Substitutions in an antibody Fv modelled against ExbD/TolR

Target, the biopolymer transport protein ExbD/TolR of Pleionea mediterranea (possibly one domain of it): MSPLTKSSKPSGESKSLVIRISTGDLVSLDGRDVAISAIAANVQTWRVKNPESSVVLLTDPGASTSSLVKVADGVRQAGVFDIKISPMQ

Starting Fv, heavy (HC) and light (LC) variable domains: VH: QVQLQESGPGLVKPSQTLSLTCTVSGYSITSGGDWNWIRQHPGKGLEWIGYILDRGVAIYNPSLKSRVTISRDTSKNQFSLKLSSVTAADTAVYYCARRGKKDSYWGQGTLVTVSS VL: DVVMTQSPLSLPVTLGQPASISCRSSQSFNGGIGLQNLEWFQQRPGQSPRLLIYGASNRASGVPDRFSGSGSGTDFTLKISRVEAEDVGVYYCYQSLITPDTFGQGTKLEIK

This is the structural model for those sequences.
């Protein structure tokens, strides 16, 4: 681990995933609408190519706390715990 | 080996725009991580300015959002900071940094003094 | 903004003795800061900050095992089991859960 470059950056890819939460519980993932119940599966799929990806939750002013919690829970269920919450103002 | 290096003018006059560039070697800025600007005021602690993601989305400290732009030039593997309408309160050492999950790479820092 | 409050701000320590630095976050989401969003940095005199601890308790590569992190919720601790001369510097806790990312005020560790 300490001296090497090998497995710490295996593909050179660990692209972040952006999930936007809008008014009315509308959620998009990379600009594509998804159901909140499908968040975990979509994040799991993303992790196949991006195993160390972080997730950024962009929240519109009208997004509910309930939707934010549900989306965050789905992301955690997919095994991603490095979550950033960023209000869009 | 990943290396980051800040460049730009060390002296900026009030009301002008502070402009800095971070040149990254050993890793592509499009491959992952958060590409940050962080500053440290004289004798004080660290303040996060914002970052640009590997995919080009920029996120800013709300206290600076009206004056800050972070952008990138992927062909040169560089990302940049512009801070407009500067005052003496913007005098600081400016760092660029990559934040990963288990690692963090920082430039050496560059002092920018805002003075008449 | 999530405020990260460190204690003490100044920490004189005798060589070979333990040191402990506390960091408390203002409450932000589900009663605290997620473990993966809490990090500790060391800044030696004249140098850039260096990651010491990620995920609240995991040592970064190259960090000696005399450094350890612990805590959860809003209360976190960095410990140095036996302070060495090279440990002189300023230590910062840091949260990345809610924008803006914020650092604690810093704790200056000095050898007395």
């Amino acid at each position: 681990m300490s001296p090497l470059t090998k497995s710490s950056k295996p593909s050179g890819e660990s692209k972040s995933l952006v999930i936007r939460i809008s008014t009315g519980d509308l959620v998009s993932l990379d600009g594509r609408d998804v159901a909140i119940s499908a968040i975990a599966a979509n994040v799991q799929t993303w992790r196949v190519k991006n195993p160390e990806s972080s997730v950024v939750l962009l929240t519109d002013p009208g997004a509910s706390t309930s939707s934010l919690v549900k989306v965050a829970d789905g992301v955690r269920q997919a095994g991603v715990f490095d979550i950033k919450i960023s209000p869009m103002q | 080996q990943v290396q980051l290096q800040e460049s730009g003018p060390g002296l900026v006059k009030p009301s002008q725009t502070l402009s800095l560039t971070c040149t990254v070697s050993g890793y592509s800025i499009t491959s992952g991580g958060d590409w940050n600007w962080i500053r440290q005021h004289p004798g004080k602690g660290l303040e996060w300015i914002g970052y640009i993601l590997d995919r080009g989305v920029a996120i800013y400290n709300p206290s600076l959002k009206s004056r800050v732009t972070i952008s990138r030039d992927t062909s040169k593997n560089q990302f940049s900071l512009k801070l407009s309408s500067v005052t003496a309160a913007d005098t600081a050492v400016y760092y660029c940094a990559r934040r990963g999950k288990k690692d963090s790479y920082w430039g050496q820092g560059t002092l920018v003094t805002v003075s008449s | 903004d999530v405020v990260m409050t460190q204690s003490p701000l100044s920490l004189p320590v005798t060589l070979g003795q333990p040191a402990s630095i506390s960091c408390r976050s203002s409450q932000s989401f589900n009663g605290g800061i997620g473990l993966q969003n809490l990090e500790w940095f060391q800044q030696r005199p004249g140098q850039s900050p260096r990651l010491l601890i990620y995920g609240a308790s995991n040592r970064a590569s190259g960090v000696p095992d005399r450094f350890s992190g612990s805590g959860s919720g809003t209360d976190f601790t960095l410990k140095i089991s036996r302070v060495e001369a090279e440990d002189v510097g300023v230590y910062y806790c840091y949260q990345s859960l809610i924008t803006p990312d914020t650092f604690g005020q810093g704790t200056k560790l000095e050898i007395k």

The site comprises a target strand running from Asp82 to Pro87, nearby strand residues such as Val56, and loop segments around Glu13 to Ser16 and Glu52. In the starting model, LC CDR3 pairs with the strand through backbone hydrogen bonds, while HC CDR1 and CDR2 meet the loop around Ser14. Antibody residues are numbered sequentially along each chain and marked HC or LC; unmarked residues belong to the target. All structures and the effects of all substitutions are computed, not measured.

Round 1. LC F29V shortens a CDR1 side chain that rests against Leu68, Val69, Ala72 and Ile85. Predicted affinity is far lower. LC Val29 makes no persistent contact, the pose moves, and LC Leu35 meets Phe81. Valine is probably too short to reach the hydrophobic patch that the ring covers in the starting pose.

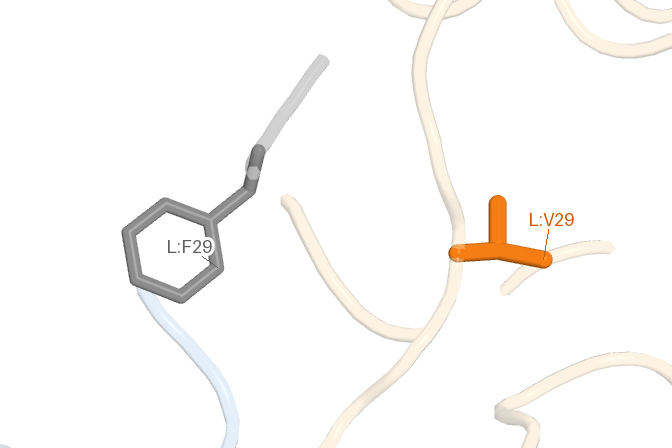
LC F29V, with the old binder overlaid on the new pose, the old side chain gray and the new one orange; no target residue (blue in close-ups) is near enough to be drawn. In every panel, a dashed line is a polar contact in that particular model; the text counts only contacts that most of the models share.

Round 2. HC K101R/LC I98V changes a lysine lying against Glu52 and an isoleucine that grazes Ile85. The variant scores far below the working design. HC Arg101 forms a salt bridge with Glu52 and LC Val98 still grazes Ile85, but the Fv shifts, gaining hydrogen bonds to Lys9 and Ser11 while losing contacts with Ser14 to Ser16. The rearrangement may cost more than the ion pair returns, though either substitution could be responsible.

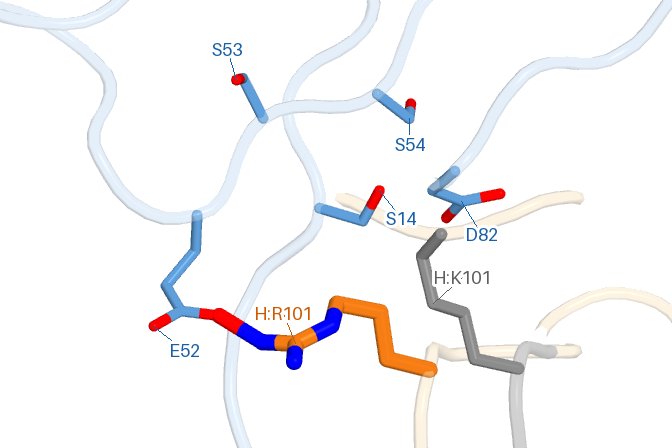
HC K101R with Ser14, Glu52, Ser53, Ser54 and Asp82.

Round 3. HC L53P replaces a CDR2 leucine that sits against Ser16 and Val56. It ranks far lower. The proline holds no contact, and the hydrogen bond from HC Asp54 to Ser16 and the salt bridge from HC Arg99 to Asp82 disappear. Proline probably both fails to cover Val56 and constrains the backbone next to HC Asp54.

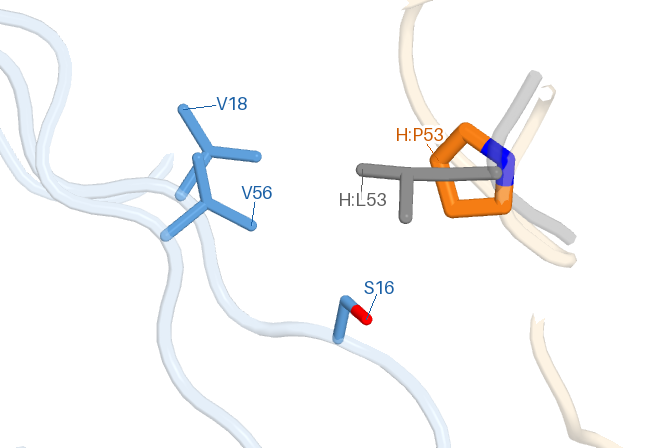
HC L53P with Ser16, Val18 and Val56.

Round 4. HC L53Y/I59F puts aromatic rings in place of the same leucine and of an isoleucine touching Ser86. The pair comes out far behind in the prediction. HC Tyr53 meets Ser16 and Val18 instead of Val56, HC Phe59 reaches Leu58 as well as Ser86, and the altered pose draws LC Phe29 away from most of its patch. One or both rings may be too bulky for this face of the target.

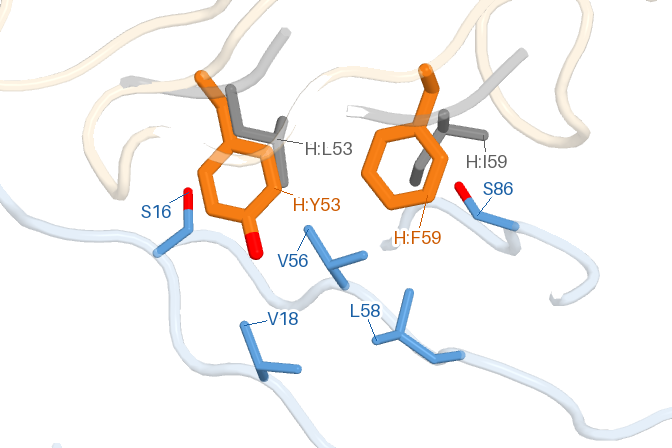
HC L53Y/I59F with Ser16, Val18, Val56, Leu58 and Ser86.

Round 5. LC D101N removes the charge from a CDR3 aspartate that forms a salt bridge with Lys84. The substitution is predicted to be neutral, and the working design stays as it is. The asparagine has no lasting contact, and several HC contacts lapse, including that of HC Tyr51 with Lys84. The bridge seems to contribute little, as is common when ion pairing only just repays the cost of shedding water.

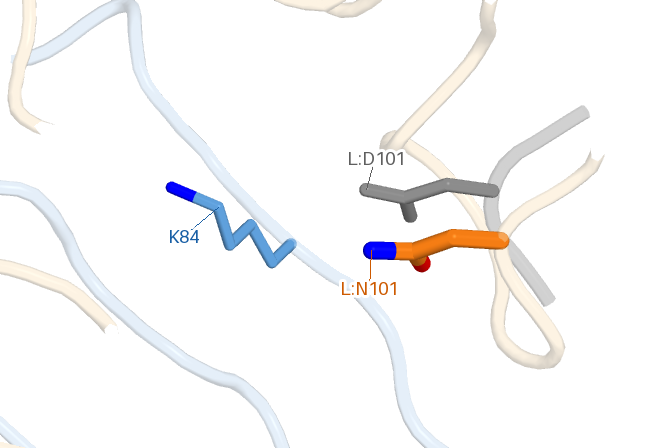
LC D101N with Lys84.

Round 6. HC G32S/R55V alters a glycine that brushes Ser14 and Lys15 and an arginine paired with Asp30. The variant ranks about level and is not retained. HC Ser32 hydrogen-bonds to Ser14, Ser16 and the backbones of Glu52 and Ser54, whereas HC Val55 gives up the salt bridge and only skims the target. In the shifted pose LC Ile33 gains Arg76 and LC Phe29 loses Leu68 and Val69, so gains and losses may cancel.

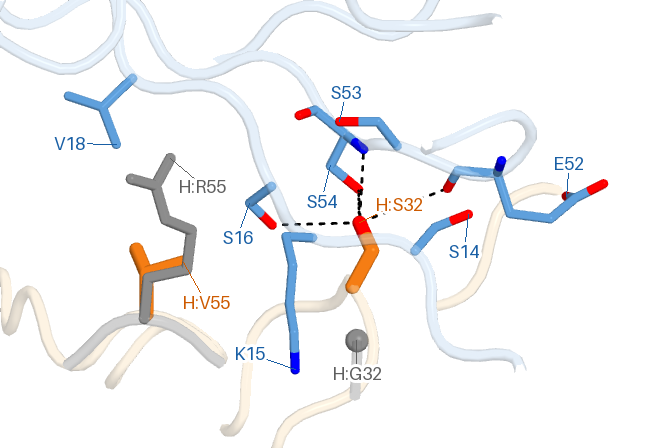
HC G32S/R55V with Ser14, Lys15, Ser16, Val18, Glu52, Ser53 and Ser54.

Round 7. HC R99Q/LC F29Y neutralizes the arginine bridging to Asp82 and adds a hydroxyl to the ring on the hydrophobic patch. Predicted affinity is lower. HC Gln99 makes no stable contact, LC Tyr29 keeps only Ile85, and HC Leu53 leaves Val56. A polar hydroxyl may suit the patch poorly, but its effect cannot be separated from that of the lost charge.

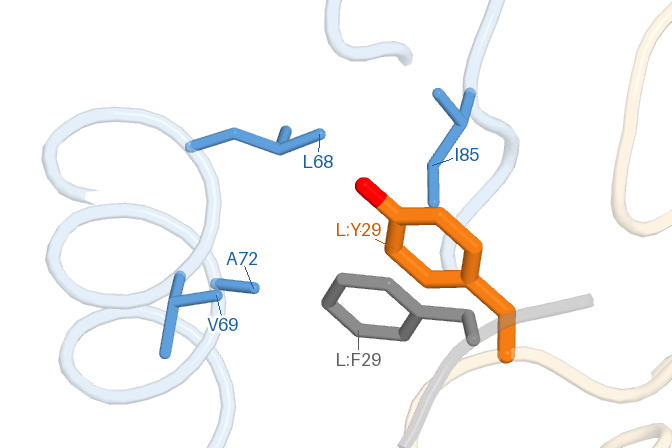
LC F29Y with Leu68, Val69, Ala72 and Ile85.

Round 8. HC S31L/I59S replaces a serine that touches Glu13 and hydrogen-bonds to the backbones of Gly12 and Ser14, along with the isoleucine against Ser86. The combination is predicted to be strongly deleterious. No reliable binding mode emerges, so new contacts cannot be assigned. Crowding by leucine and loss of nonpolar surface at HC position 59 are both possible causes.

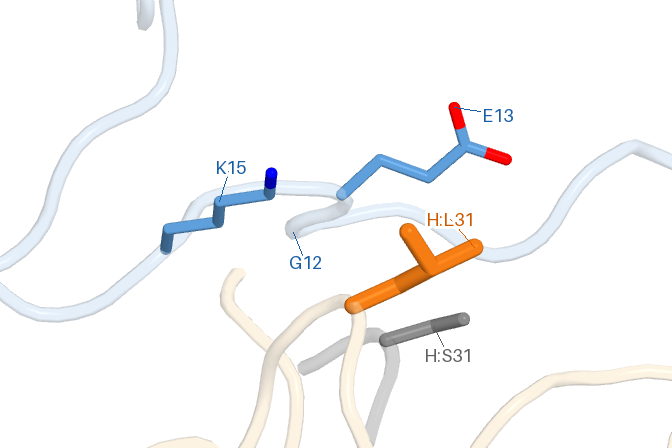
HC S31L with Gly12, Glu13 and Lys15.

Round 9. HC G33A/D54L changes a glycine that lightly contacts Ser14 and an aspartate that touches Lys15 and hydrogen-bonds to both the backbone and side chain of Ser16. The variant scores far below the working design, and its placement on the target is uncertain. Leucine cannot supply those side-chain hydrogen bonds, which is a plausible cause, although alanine could also strain CDR1.

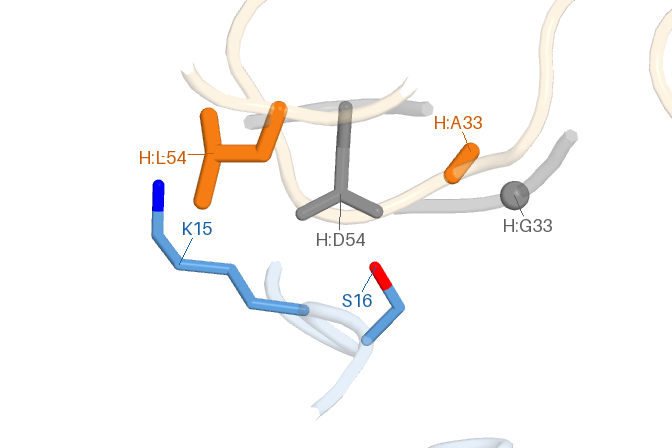
HC G33A/D54L overlaid on the earlier design's pose, with Lys15 and Ser16.

Round 10. HC R55V/LC G32L again replaces the arginine paired with Asp30, this time with a change to an LC CDR1 glycine that has no regular contact. The pair ranks higher and becomes the working design. LC Leu32 settles against Phe81, while HC Val55 only brushes Ser16 and Val18. The pose moves, HC Pro62 reaches Gln89, the HC Arg99 salt bridge opens, and LC Phe29 leaves Leu68 and Val69. New hydrophobic contact by the leucine is a reasonable explanation, but neither substitution is tested alone.

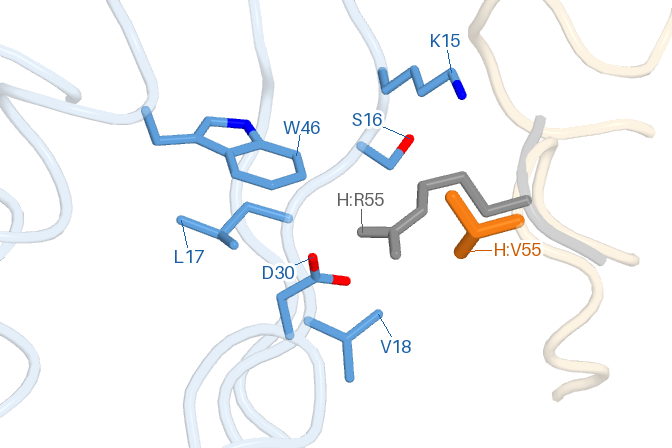
HC R55V with Lys15, Ser16, Leu17, Val18, Asp30 and Trp46.

Round 11. HC I59Y enlarges the isoleucine that contacts Ser86. Predicted affinity is far lower, even though the tyrosine adds Leu58, HC Tyr51 gains a hydrogen bond to Ser86, and HC Arg99 rejoins Asp82. Only the Gln89 contact is lost, so the contacts do not explain the drop. Together with rounds 4 and 8, the result suggests a preference for a medium-sized aliphatic side chain here.

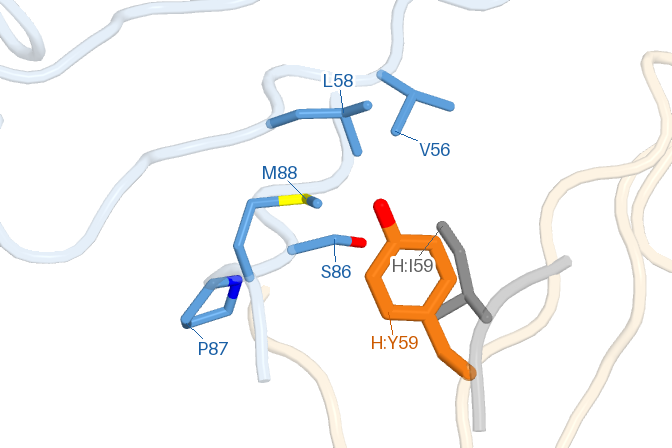
HC I59Y with Val56, Leu58, Ser86, Pro87 and Met88.

Round 12. HC A58P/K102R changes a CDR2 alanine and a CDR3 lysine, neither in sustained contact with the target. The variant comes out ahead in the prediction, and both substitutions are carried forward. HC Arg102 forms a salt bridge with Glu52, HC Pro58 stays clear of the target, and the Gln89 contact lapses. The guanidinium group may reach the carboxylate more readily than lysine does, and proline may stiffen CDR2; their shares are unresolved.

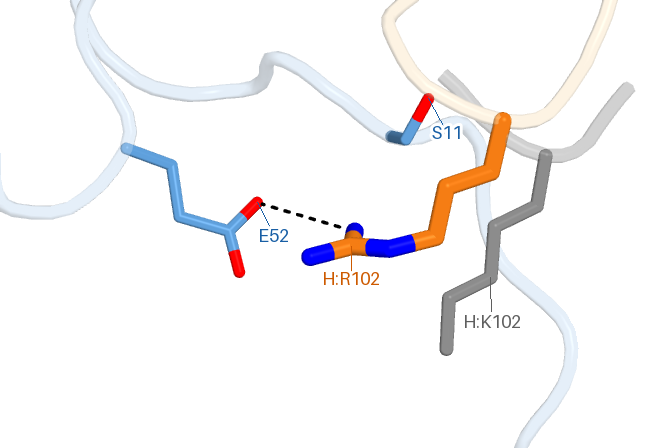
HC K102R with Ser11 and Glu52, the old binder overlaid on the new pose.

Round 13. LC D101S places a small polar residue at the aspartate paired with Lys84. Predicted affinity is essentially unchanged, and the aspartate stays. The serine does not engage the target, but HC Asp34 takes over the bridge to Lys84, with the like charge of HC Arg99 now nearby. This exchange may compensate, although round 5 suggests that the original bridge is dispensable anyway.

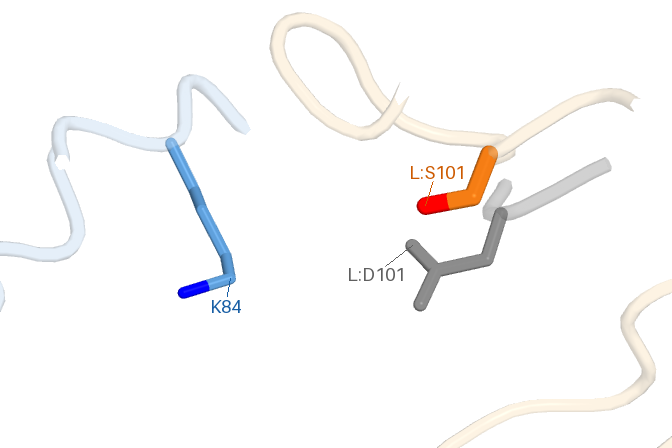
LC D101S with Lys84.

Round 14. HC Y51L replaces a tyrosine that lies against Lys84. It is predicted to be beneficial and enters the working design. The leucine makes only glancing contact with Lys84 and nothing new forms elsewhere, so the contacts leave the gain unexplained. A smaller side chain may relieve crowding beside the strand.

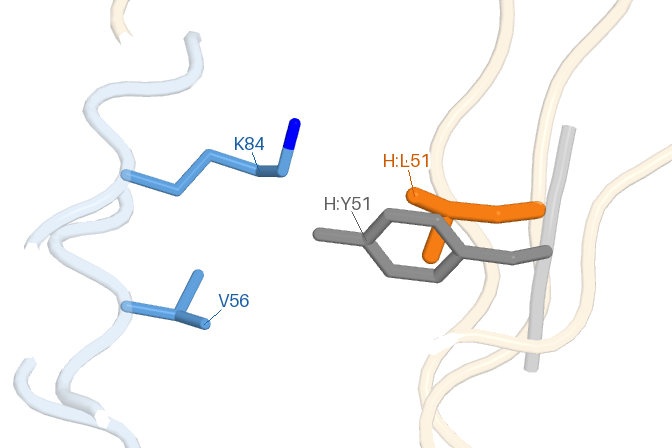
HC Y51L with Val56 and Lys84.

Round 15. HC S31G removes the side chain of a serine that by now only skirts Glu13 and Ser14. The variant scores level with the working design and is not adopted. Glycine keeps the same faint contacts, suggesting that the hydroxyl adds little in this pose.

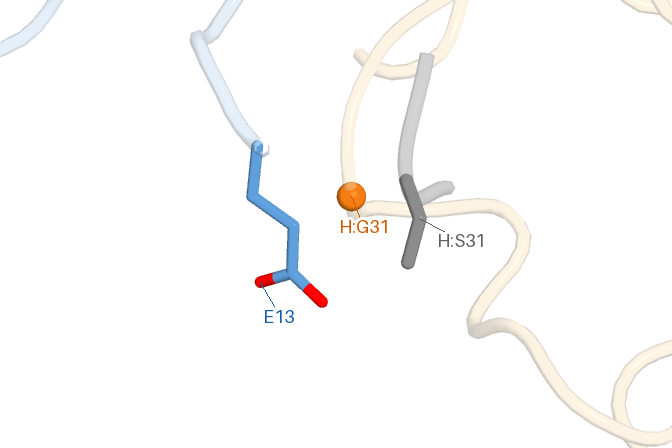
HC S31G with Glu13.

Round 16. LC I98P substitutes the isoleucine that grazes Ile85, between the strand-pairing residues LC Leu97 and LC Thr99. It ranks far lower. The proline sits more closely against Ile85, LC Leu32 gains Val69 and HC Asp34 pairs with Lys84, but HC Tyr27 loses Pro10, HC Lys101 loses Glu52, and HC Arg99 approaches the like-charged Lys84. Proline may reshape LC CDR3 enough to disturb the HC side of the interface.

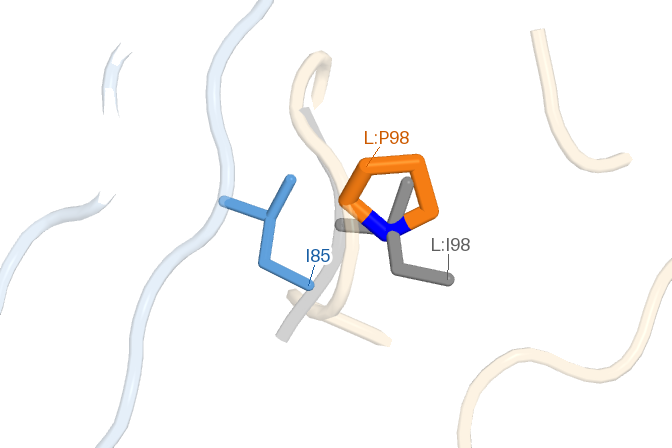
LC I98P with Ile85.

Round 17. HC Y105W/LC S61Q enlarges a tyrosine resting on Pro10 and a serine that just reaches Ser8. The pair is predicted to be neutral and is not kept. Neither new residue holds a contact; the pose shifts, HC Lys101 loses its bridge to Asp82, and HC Lys65 hydrogen-bonds to the backbone of Gln89. These peripheral contacts appear to be exchangeable.

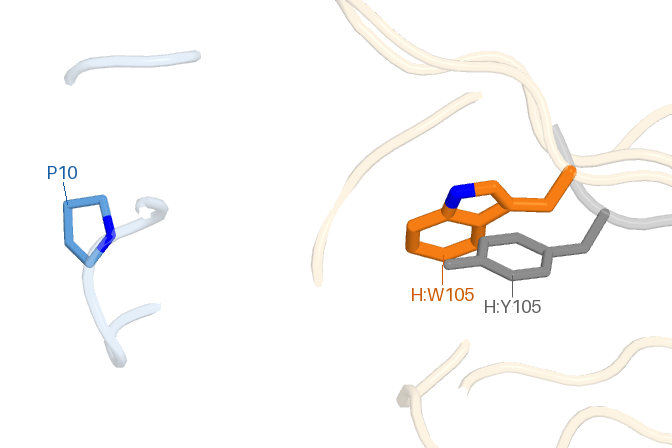
HC Y105W with Pro10.

The best design is that of round 14, carrying HC Y51L/R55V/A58P/K102R and LC G32L. It ranks far above the starting Fv, and its interface is predicted with confidence.

Final Fv: VH: QVQLQESGPGLVKPSQTLSLTCTVSGYSITSGGDWNWIRQHPGKGLEWIGLILDVGVPIYNPSLKSRVTISRDTSKNQFSLKLSSVTAADTAVYYCARRGKRDSYWGQGTLVTVSS VL: DVVMTQSPLSLPVTLGQPASISCRSSQSFNGLIGLQNLEWFQQRPGQSPRLLIYGASNRASGVPDRFSGSGSGTDFTLKISRVEAEDVGVYYCYQSLITPDTFGQGTKLEIK

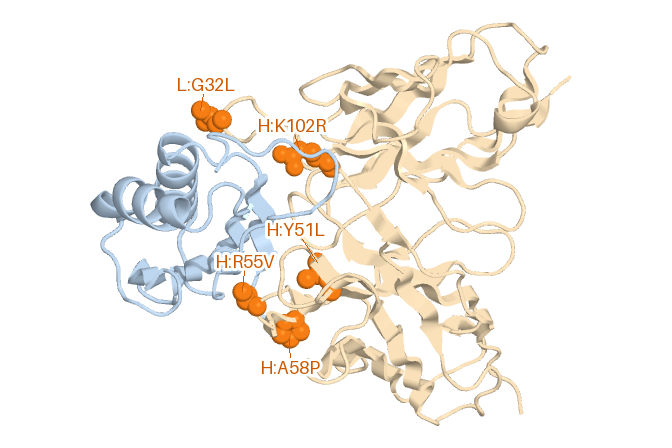
The whole final complex, with the target pale blue, the binder pale orange and side chains that differ from the start shown as orange spheres.

The predictions favor a binder that pairs with the target strand, using backbone hydrogen bonds from LC Ser96, Leu97 and Thr99 to Lys84 and Ile85, supported by LC Asn37 at Ile83. Beside the strand they favor medium-sized aliphatic side chains: HC Leu53 on Val56, HC Ile59 on Ser86, and leucine rather than tyrosine at HC position 51. The best model also keeps a hydrogen-bond acceptor, HC Asp54, at Ser16 and presents basic CDR3 residues to the acidic groups, with HC Arg98 at Glu13, HC Lys101 at Asp82 and HC Arg102 at Glu52. LC CDR1 supplies nonpolar contact, finally through LC Leu32 on Arg76 and LC Ile33 on Ile83, whereas the ring of LC Phe29 appears important in the starting pose.

The predictions disfavor proline at HC position 53 or LC position 98, an aromatic ring at HC position 59, and shortening LC Phe29 to valine. Replacing HC Asp54 with a hydrophobic residue also looks risky, although that evidence comes from a double substitution. The charge of LC Asp101 and the side chain of HC Ser31 appear optional, and an added salt bridge or hydrogen bond does not by itself ensure higher predicted affinity.